The target is a DUF2283 domain-containing protein from the DPANN group, possibly a single domain of it, with this sequence: MLRKFNFDYDFENDSLFLFDPKSKSKASIELDDFIIDFNSHKEVSGIELLNASSFFKGVDLEGKTIDKQMLKGIQDCKIEITPKSNFIMIKFLLLFKSKKLLTTPVFIPTINEPSPAVAY

The starting design is a minibinder of 71 residues: DLLAEIERLSDEEFERAARFLIRQAARGGEREEAHAFRNFLRATSDRSARRRAFLAFFLFLRDRGIVERPF

Co-folded model of the target and the binder:
């Protein structure tokens, strides 16, 4: 199901944070450059992508490289989250000023133990 | 004593708590303050200075009703 998320791009630190404004984060899983926040019902409430420009580097958008300057121009964000037995599939649908929609599936394993450093 | 609790965190626990606090700040509409705090941590290696900045940022957010506990 496609859900509209709010977004915040920290240009200096190249961090993209996508979040459901109606959901409170309670716990997190950190895997590589992905940080997935979950609410008290174990539903995804937020996704932070560290080094965001590096993640999108290989994605072709009309022959243009998605870089920090392009990420700064995001106008809308929608997320499709598909839970599976041992992983979560996440598609990012990002609308840029050029009216192009980026769709990038990501697979996040869910059998890892939660991080004990997450304060609640 | 809240600062004492923050100082007892391992460096790894501190990094995770700081990242979580930054995300809570952005979620709560304090995007510029969240970015500034991250910039400070990136530029500052002194362990004590980082933990005092964490405390100051937490108190700022708590005063605005964005968070209740630092971790």
């Amino acid at each position: 199901m496609l859900r509209k998320f709010n977004f915040d791009y920290d240009f200096e630190n190249d961090s993209l944070f996508l979040f459901d404004p109606k959901s409170k984060s309670k716990a997190s899983i950190e895997l590589d450059d992905f940080i997935i926040d979950f609410n008290s019902h174990k539903e995804v409430s937020g996704i932070e992508l560290l080094n965001a420009s590096s993640f999108f580097k290989g994605v072709d958008l009309e022959g243009k490289t998605i870089d920090k300057q392009m990420l700064k121009g995001i106008q809308d964000c929608k997320i499709e989250i598909t839970p599976k037995s041992n992983f979560i599939m996440i598609k990012f649908l990002l609308l840029f000023k050029s009216k192009k929609l980026l769709t990038t599936p990501v697979f996040i394993p869910t059998i890892n133990e939660p991080s004990p450093a997450v304060a609640y | 004593d809240l600062l004492a609790e923050i100082e007892r965190l391992s460096d790894e626990e501190f990094e995770r708590a700081a990242r979580f606090l930054i995300r809570q700040a952005a979620r709560g509409g304090e995007r510029e303050e969240a970015h500034a705090f991250r910039n400070f941590l990136r530029a500052t290696s002194d362990r004590s200075a980082r933990r005092r900045a964490f405390l100051a940022f937490f108190l700022f957010l708590r005063d605005r009703g964005i968070v209740e506990r630092p971790f």

The site lies mainly on the target's β-strands, where the aromatic rings of F17 and F19 sit among the acidic side chains of D8, D10, E30, D37 and E48. Target E12 and N13, in a helical segment, and several loop residues complete the surface. The binder meets it with helices 2 and 3, both rich in arginine. All structures and binding outcomes described here are computed predictions, and none comes from an assay. Each candidate is made from the best design so far, called the parent sequence, and is compared with it.

The first candidate carries A17P, in helix 2. Its predicted affinity is compromised. Binder A17 only grazes target A117, and the proline makes no steady contact, so little is lost directly. Binder R16 even gains hydrogen bonds to target S28. The likelier cost is to the helix, since proline lacks the amide hydrogen needed for helical hydrogen bonding and may distort a segment that holds several interface residues. The starting design remains the parent sequence.

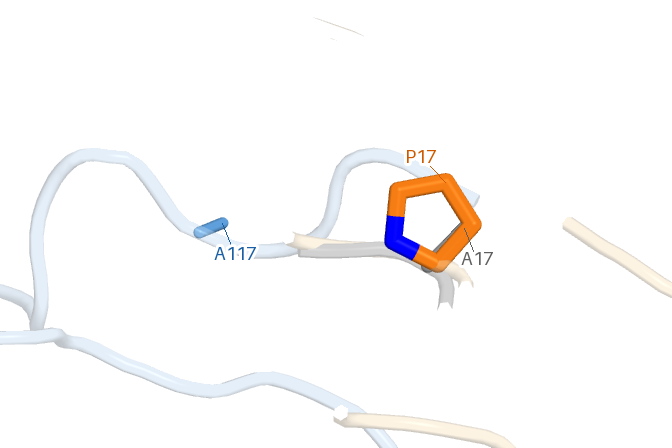
A17P near target A117, with the old side chain in gray, the new one in orange and the target residue in blue. Each close-up shows one of several predicted models, with close polar atoms joined by dashes; the discussion ignores those that don't recur across predictions.

Next comes H35Y, in helix 3, which seems to diminish predicted affinity greatly. Binder H35 hydrogen-bonds to target D8 and rests against both D8 and D10. With tyrosine there, the binder adopts a different pose, in which Y35 merely brushes target P105. Tyrosine can also donate a hydrogen bond, but its hydroxyl lies farther from the backbone and probably cannot reproduce the histidine's geometry. The mutation is discarded.

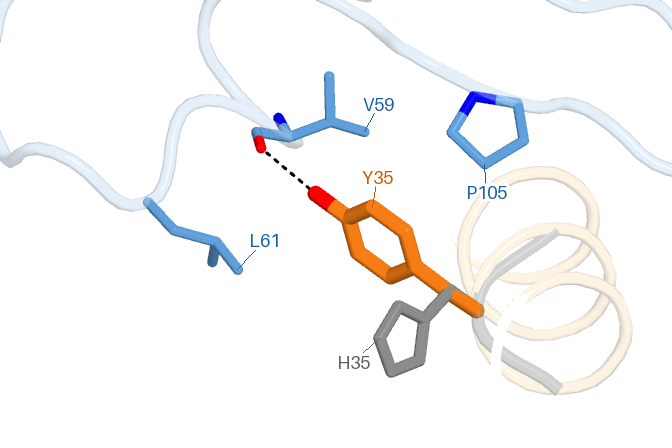
H35Y, shown with target V59, L61 and P105.

In the E13W+H35N candidate, modelled binding is far weaker than in the parent sequence. Binder E13, in helix 2, has no steady target contact to lose, whereas H35N removes the ring that engages target D8 and D10. The candidate cannot be placed on the target with confidence. The result for H35Y casts suspicion on position 35, although the effects of these two mutations cannot be separated. Neither is kept.

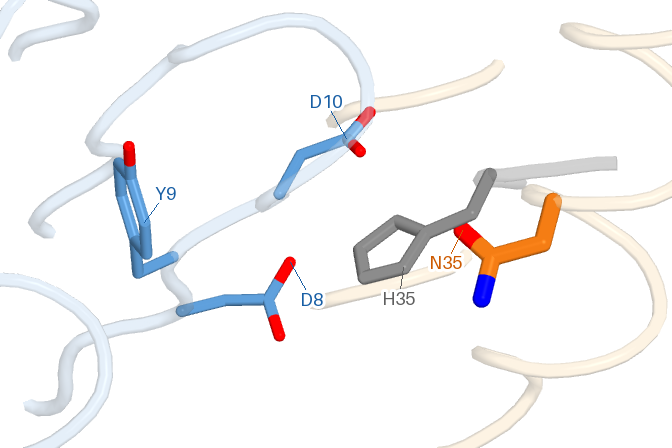
H35N beside target D8, Y9 and D10.

For I6V+N39S, the predicted effect on binding is favorable. Binder position 6, in helix 1, has no steady contact with the target before or after. In helix 3, N39 hydrogen-bonds to target N13, while the shorter serine bonds to both E12 and N13. Binder R42 adjusts, giving up its hydrogen bond to the backbone of target E12 and settling against N13. A small hydroxyl plausibly fits this polar patch better, but a contribution from I6V cannot be excluded. Both mutations enter the parent sequence.

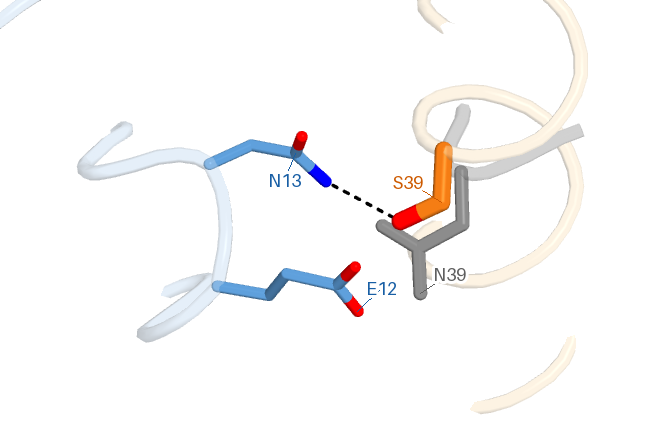
N39S with target E12 and N13.

F20R, in helix 2, amounts to a loss for predicted binding. The phenylalanine lies against target S25, whereas the arginine makes only glancing contact with target A119 and Y120. A flexible, charged side chain is probably a poor substitute for the ring's packing, and despite the acidity of the site it finds no salt bridge here. F20 stays.

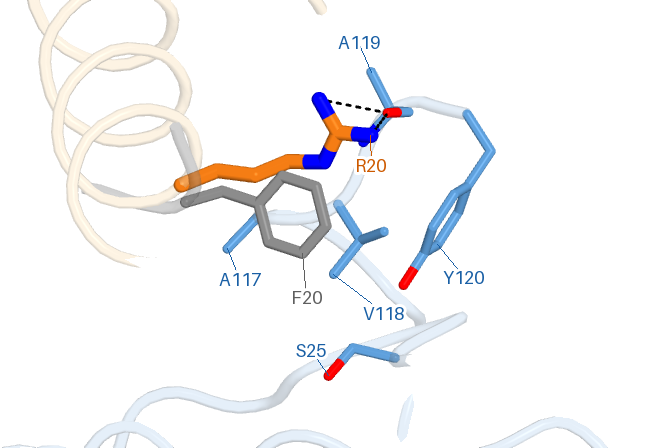
F20R among target S25, A117, V118, A119 and Y120.

With A43S, in helix 3, predicted affinity is essentially unaltered. Neither alanine nor serine makes a lasting contact with the target, so the added hydroxyl appears to have nothing to offer the interface. The parent sequence retains A43.

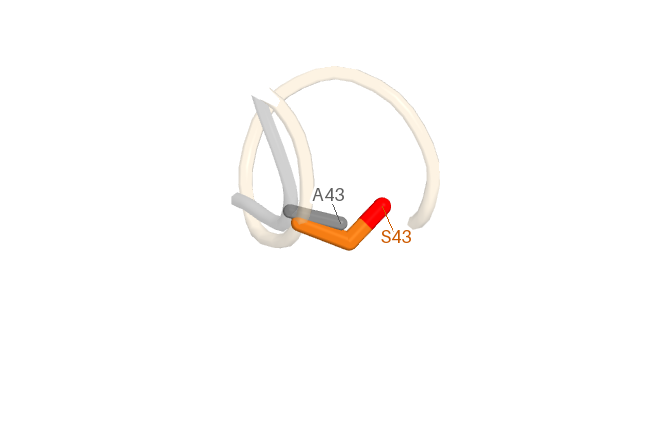
A43S on the binder, with no target residue near enough to be drawn.

The helix 3 pair H35W+S39K is expected to diminish affinity sharply. In the parent sequence, H35 hydrogen-bonds to target D8, and S39 to target E12 and N13. Both give way to much larger side chains, and no reliable pose emerges. Lysine might look like a natural partner for target E12, but any such attraction fails to rescue this combination. Crowding at either position could be responsible, and both mutations are dropped.

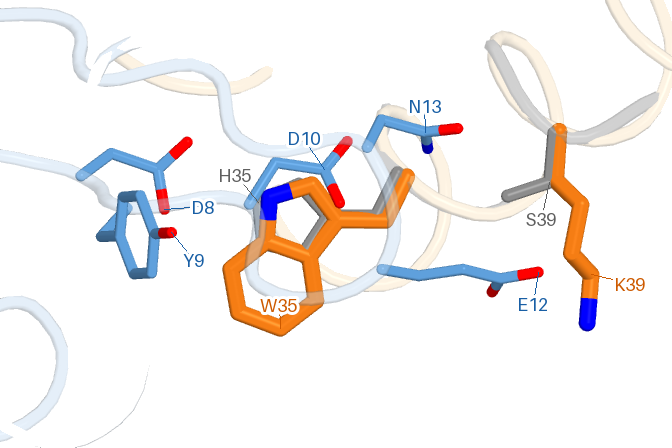
H35W+S39K alongside target D8, Y9, D10, E12 and N13.

In the R38H candidate, the computed association with the target is much weaker than in the parent sequence. From helix 3, R38 forms salt bridges with target D10 and E48 and leans on N13. Histidine is shorter and mostly uncharged at neutral pH, so it is unlikely to span those carboxylates. This mutation alone leaves the binder without a well-defined placement, which suggests that R38 is an anchor. The arginine is retained.

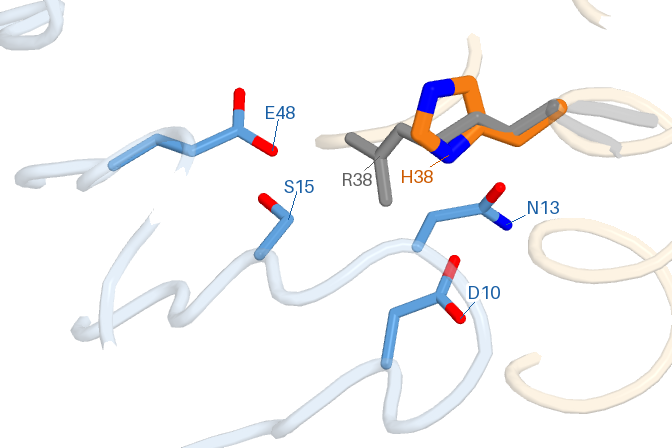
R38H with target D10, N13, S15 and E48.

The predicted effect of R23L+R31L is strongly unfavorable. Binder R23, in helix 2, lies against target F17 and forms salt bridges with D37 and E48, while binder R31, in helix 3, pairs with target D8. Leucine offers a hydrocarbon surface but neither the reach nor the charge of arginine, and the candidate finds no convincing position on the target. Lost charge pairing is the probable cause, though the share of each mutation is unknown. Both arginines stay.

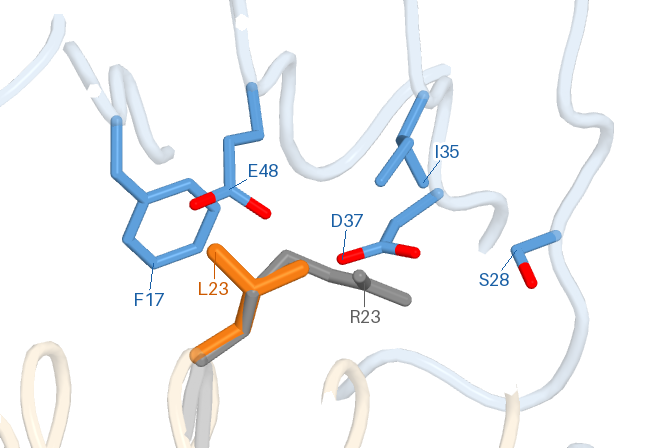
R23L with target F17, S28, I35, D37 and E48.

Taken together, R27Y+R38N is a large loss for modelled binding. Binder R27, in helix 2, rests on target F17 and F19 and hydrogen-bonds to S25 and to the backbone of D20, S23 and S45. Tyrosine preserves the aromatic packing and bonds to target D37 and S45, but gives up the hydrogen bonds to the loop residues. Binder N38 still touches target N13, without the salt bridges to D10 and E48.

Nearby, binder R19 trades target E30 for E48 and meets I35, and binder F20 leaves target S25. The new contacts apparently do not repay what the two arginines supply, and the parent sequence is unchanged.

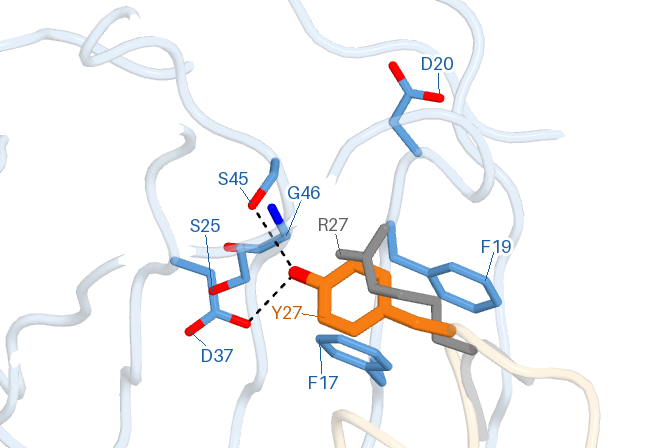
R27Y among target F17, F19, D20, S25, D37 and S45.

With A26I, in helix 2, predicted affinity is improved. The alanine contacts target D8 and F17, and isoleucine keeps both while extending to F19. Its larger, branched side chain probably covers more of the aromatic patch, shielding nonpolar surface from water. Binder H35 ceases to pack against target D8 but preserves its hydrogen bond there. A26I joins I6V and N39S in the parent sequence.

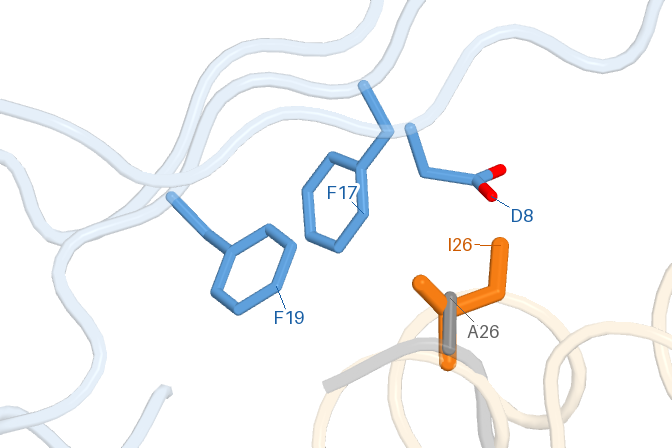
A26I beside target D8, F17 and F19.

Q24L, also in helix 2, seems to leave computed affinity intact. The glutamine only skims target S25, and the leucine has no steady partner. Comparison with A26I suggests that added hydrophobicity helps only where the side chain meets a suitable surface. Q24L is not carried forward.

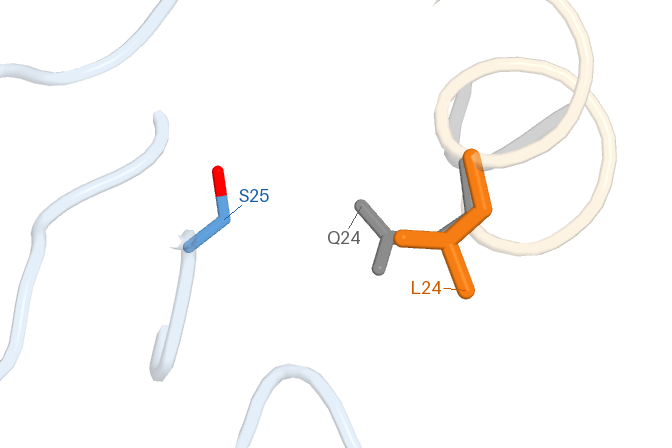
Q24L near target S25.

In the R27T+H35W candidate, the predicted hold on the target is far weaker than in the parent sequence. Threonine is presumably too short to reach the backbone of target D20, S23 and S45 as R27 does, and tryptophan replaces the histidine that bonds to target D8. No trustworthy pose is obtained, so the new contacts cannot be described or the loss assigned to one mutation. Both are set aside.

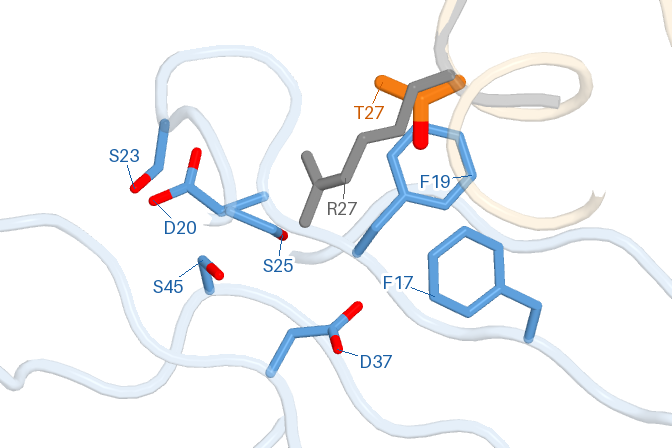
R27T with target F17, F19, D20, S23, S25 and S45.

For R19N+F71Y, the computed effect on binding is unfavorable. In helix 2, R19 forms a salt bridge with target E30, whereas the short, neutral asparagine scarcely reaches target I35. At the binder's C-terminus, position 71 goes from a faint contact with target A119 to packing against V118. Binder R23 and R42 gain hydrogen bonds to target S28 and the N13 backbone, respectively. The missing salt bridge is the most evident cost, although this pair alone cannot establish that. The candidate is not adopted.

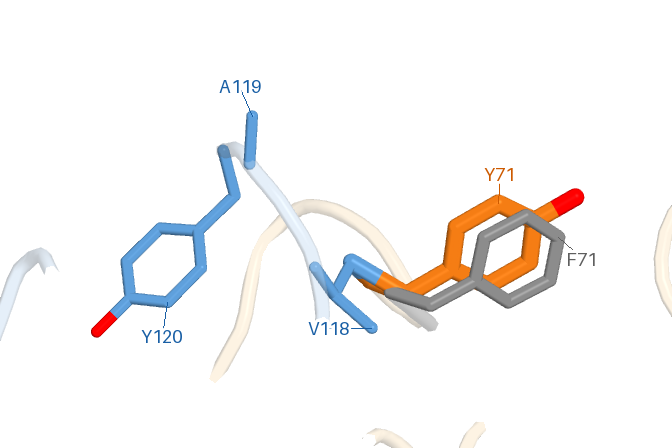
F71Y with target V118, A119 and Y120.

R27S counts as a loss for predicted binding. Serine keeps a contact with target F19 but loses F17, along with the arginine's hydrogen bonds to target S25 and the backbone of D20, S23 and S45. A new bond from binder R23 to target S28 apparently does not compensate. The decline is milder than for R27Y+R38N or R27T+H35W, which hints that the partner mutations add to the damage in those candidates. R27 remains.

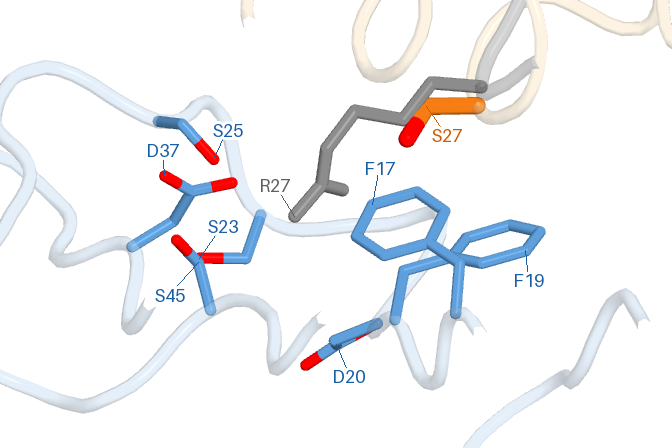
R27S among target F17, F19, D20, S23, S25 and S45.

With R38L, predicted affinity is severely compromised. The salt bridges to target D10 and E48 disappear, and leucine makes no steady contact in their place. The binder shifts, and its R19 also loses the salt bridge to target E30. Histidine, asparagine and leucine all lack arginine's length and dependable positive charge, and every candidate carrying one of them here fares badly, so those properties probably help hold the binder in register. R38 is kept.

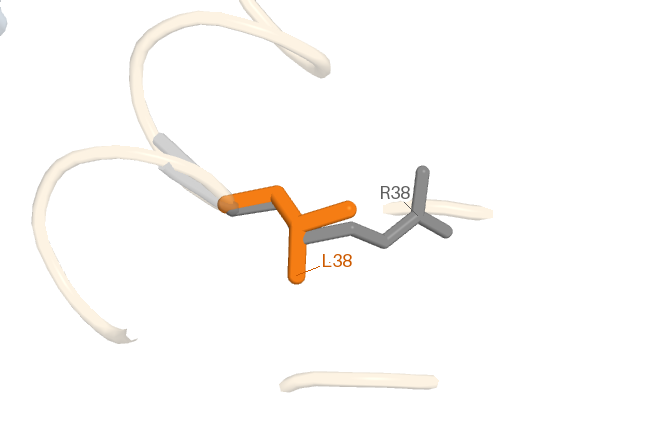
R38L, in a close-up of the binder.

F71Y on its own is expected to leave affinity about where it is. The terminal residue again exchanges a light touch on target A119 for packing against V118, perhaps worth little at a mobile chain end. This result points to R19N as the likely source of the loss in R19N+F71Y. The parent sequence keeps F71.

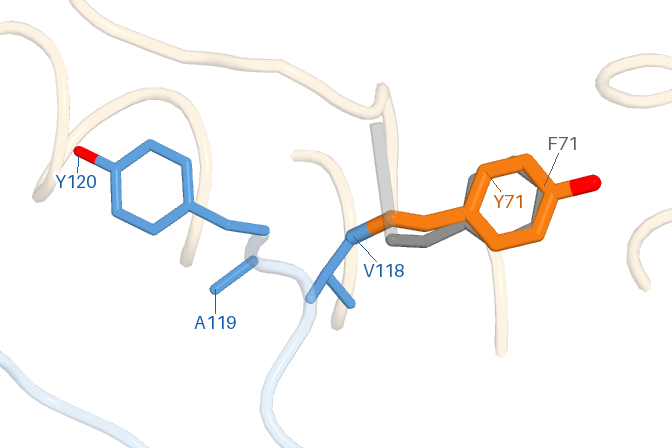
F71Y beside target V118, A119 and Y120.

In the L9V candidate, modelled binding is about as strong as in the parent sequence. This position lies in a binder loop, and neither leucine nor valine engages the target steadily, so the smaller side chain presumably leaves the interface undisturbed. The mutation is not retained.

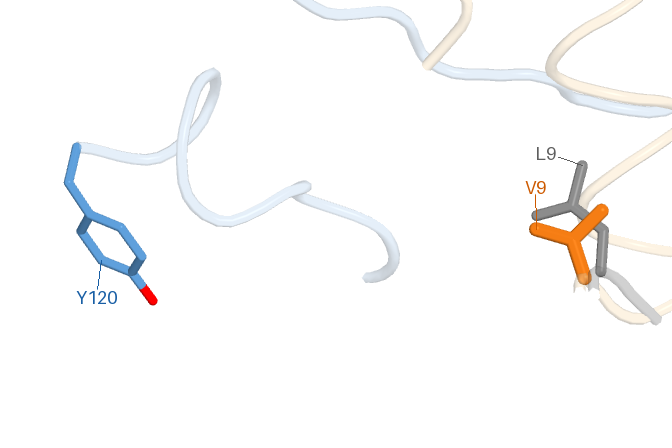
L9V, shown with target Y120.

The best design overall is therefore I6V+A26I+N39S, which has a confidently modelled interface and is predicted to bind far better than the starting design. Its sequence is: DLLAEVERLSDEEFERAARFLIRQAIRGGEREEAHAFRSFLRATSDRSARRRAFLAFFLFLRDRGIVERPF

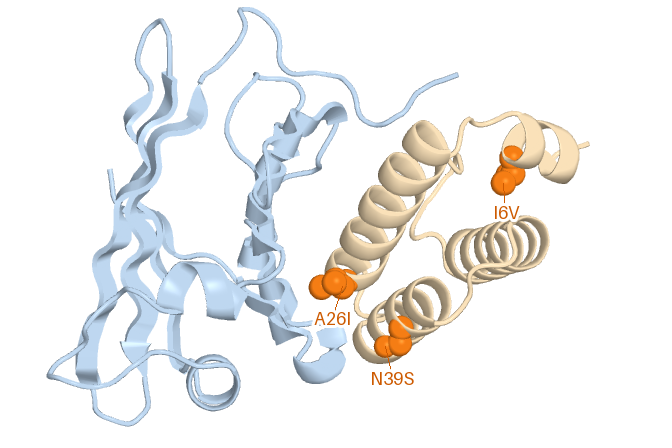
The whole final complex, with the target in pale blue, the binder in pale orange and the side chains of I6V, A26I and N39S as orange spheres.

Against this target, the predictions favor long, positively charged side chains on helices 2 and 3, placed to meet the carboxylates of the strands. Binder R38 bridges target D10 and E48 and has the clearest support as an anchor. Binder R23 pairs with target D37 and E48, binder R31 with target D8, and binder R19 with target E30, though the evidence for these comes from paired mutations. Binder R27 uses arginine differently, lying across target F17 and F19 while donating hydrogen bonds to the target backbone. Binder R16 and R42 also make contact, but their importance is untested.

Among the arginines, the predictions prefer a histidine at binder position 35 to bond with target D8, and a branched hydrophobic residue at 26 to cover target F17 and F19. A small hydroxyl at 39 appears to suit target E12 and N13, with the caution that it arrives together with I6V. The changes to avoid are replacing H35, shortening or neutralizing the arginines that carry salt bridges or backbone hydrogen bonds, putting proline within helix 2, and exchanging F20 for arginine. The mutations tried at binder positions 9, 24, 43 and 71, where contact is marginal or absent, make little predicted difference.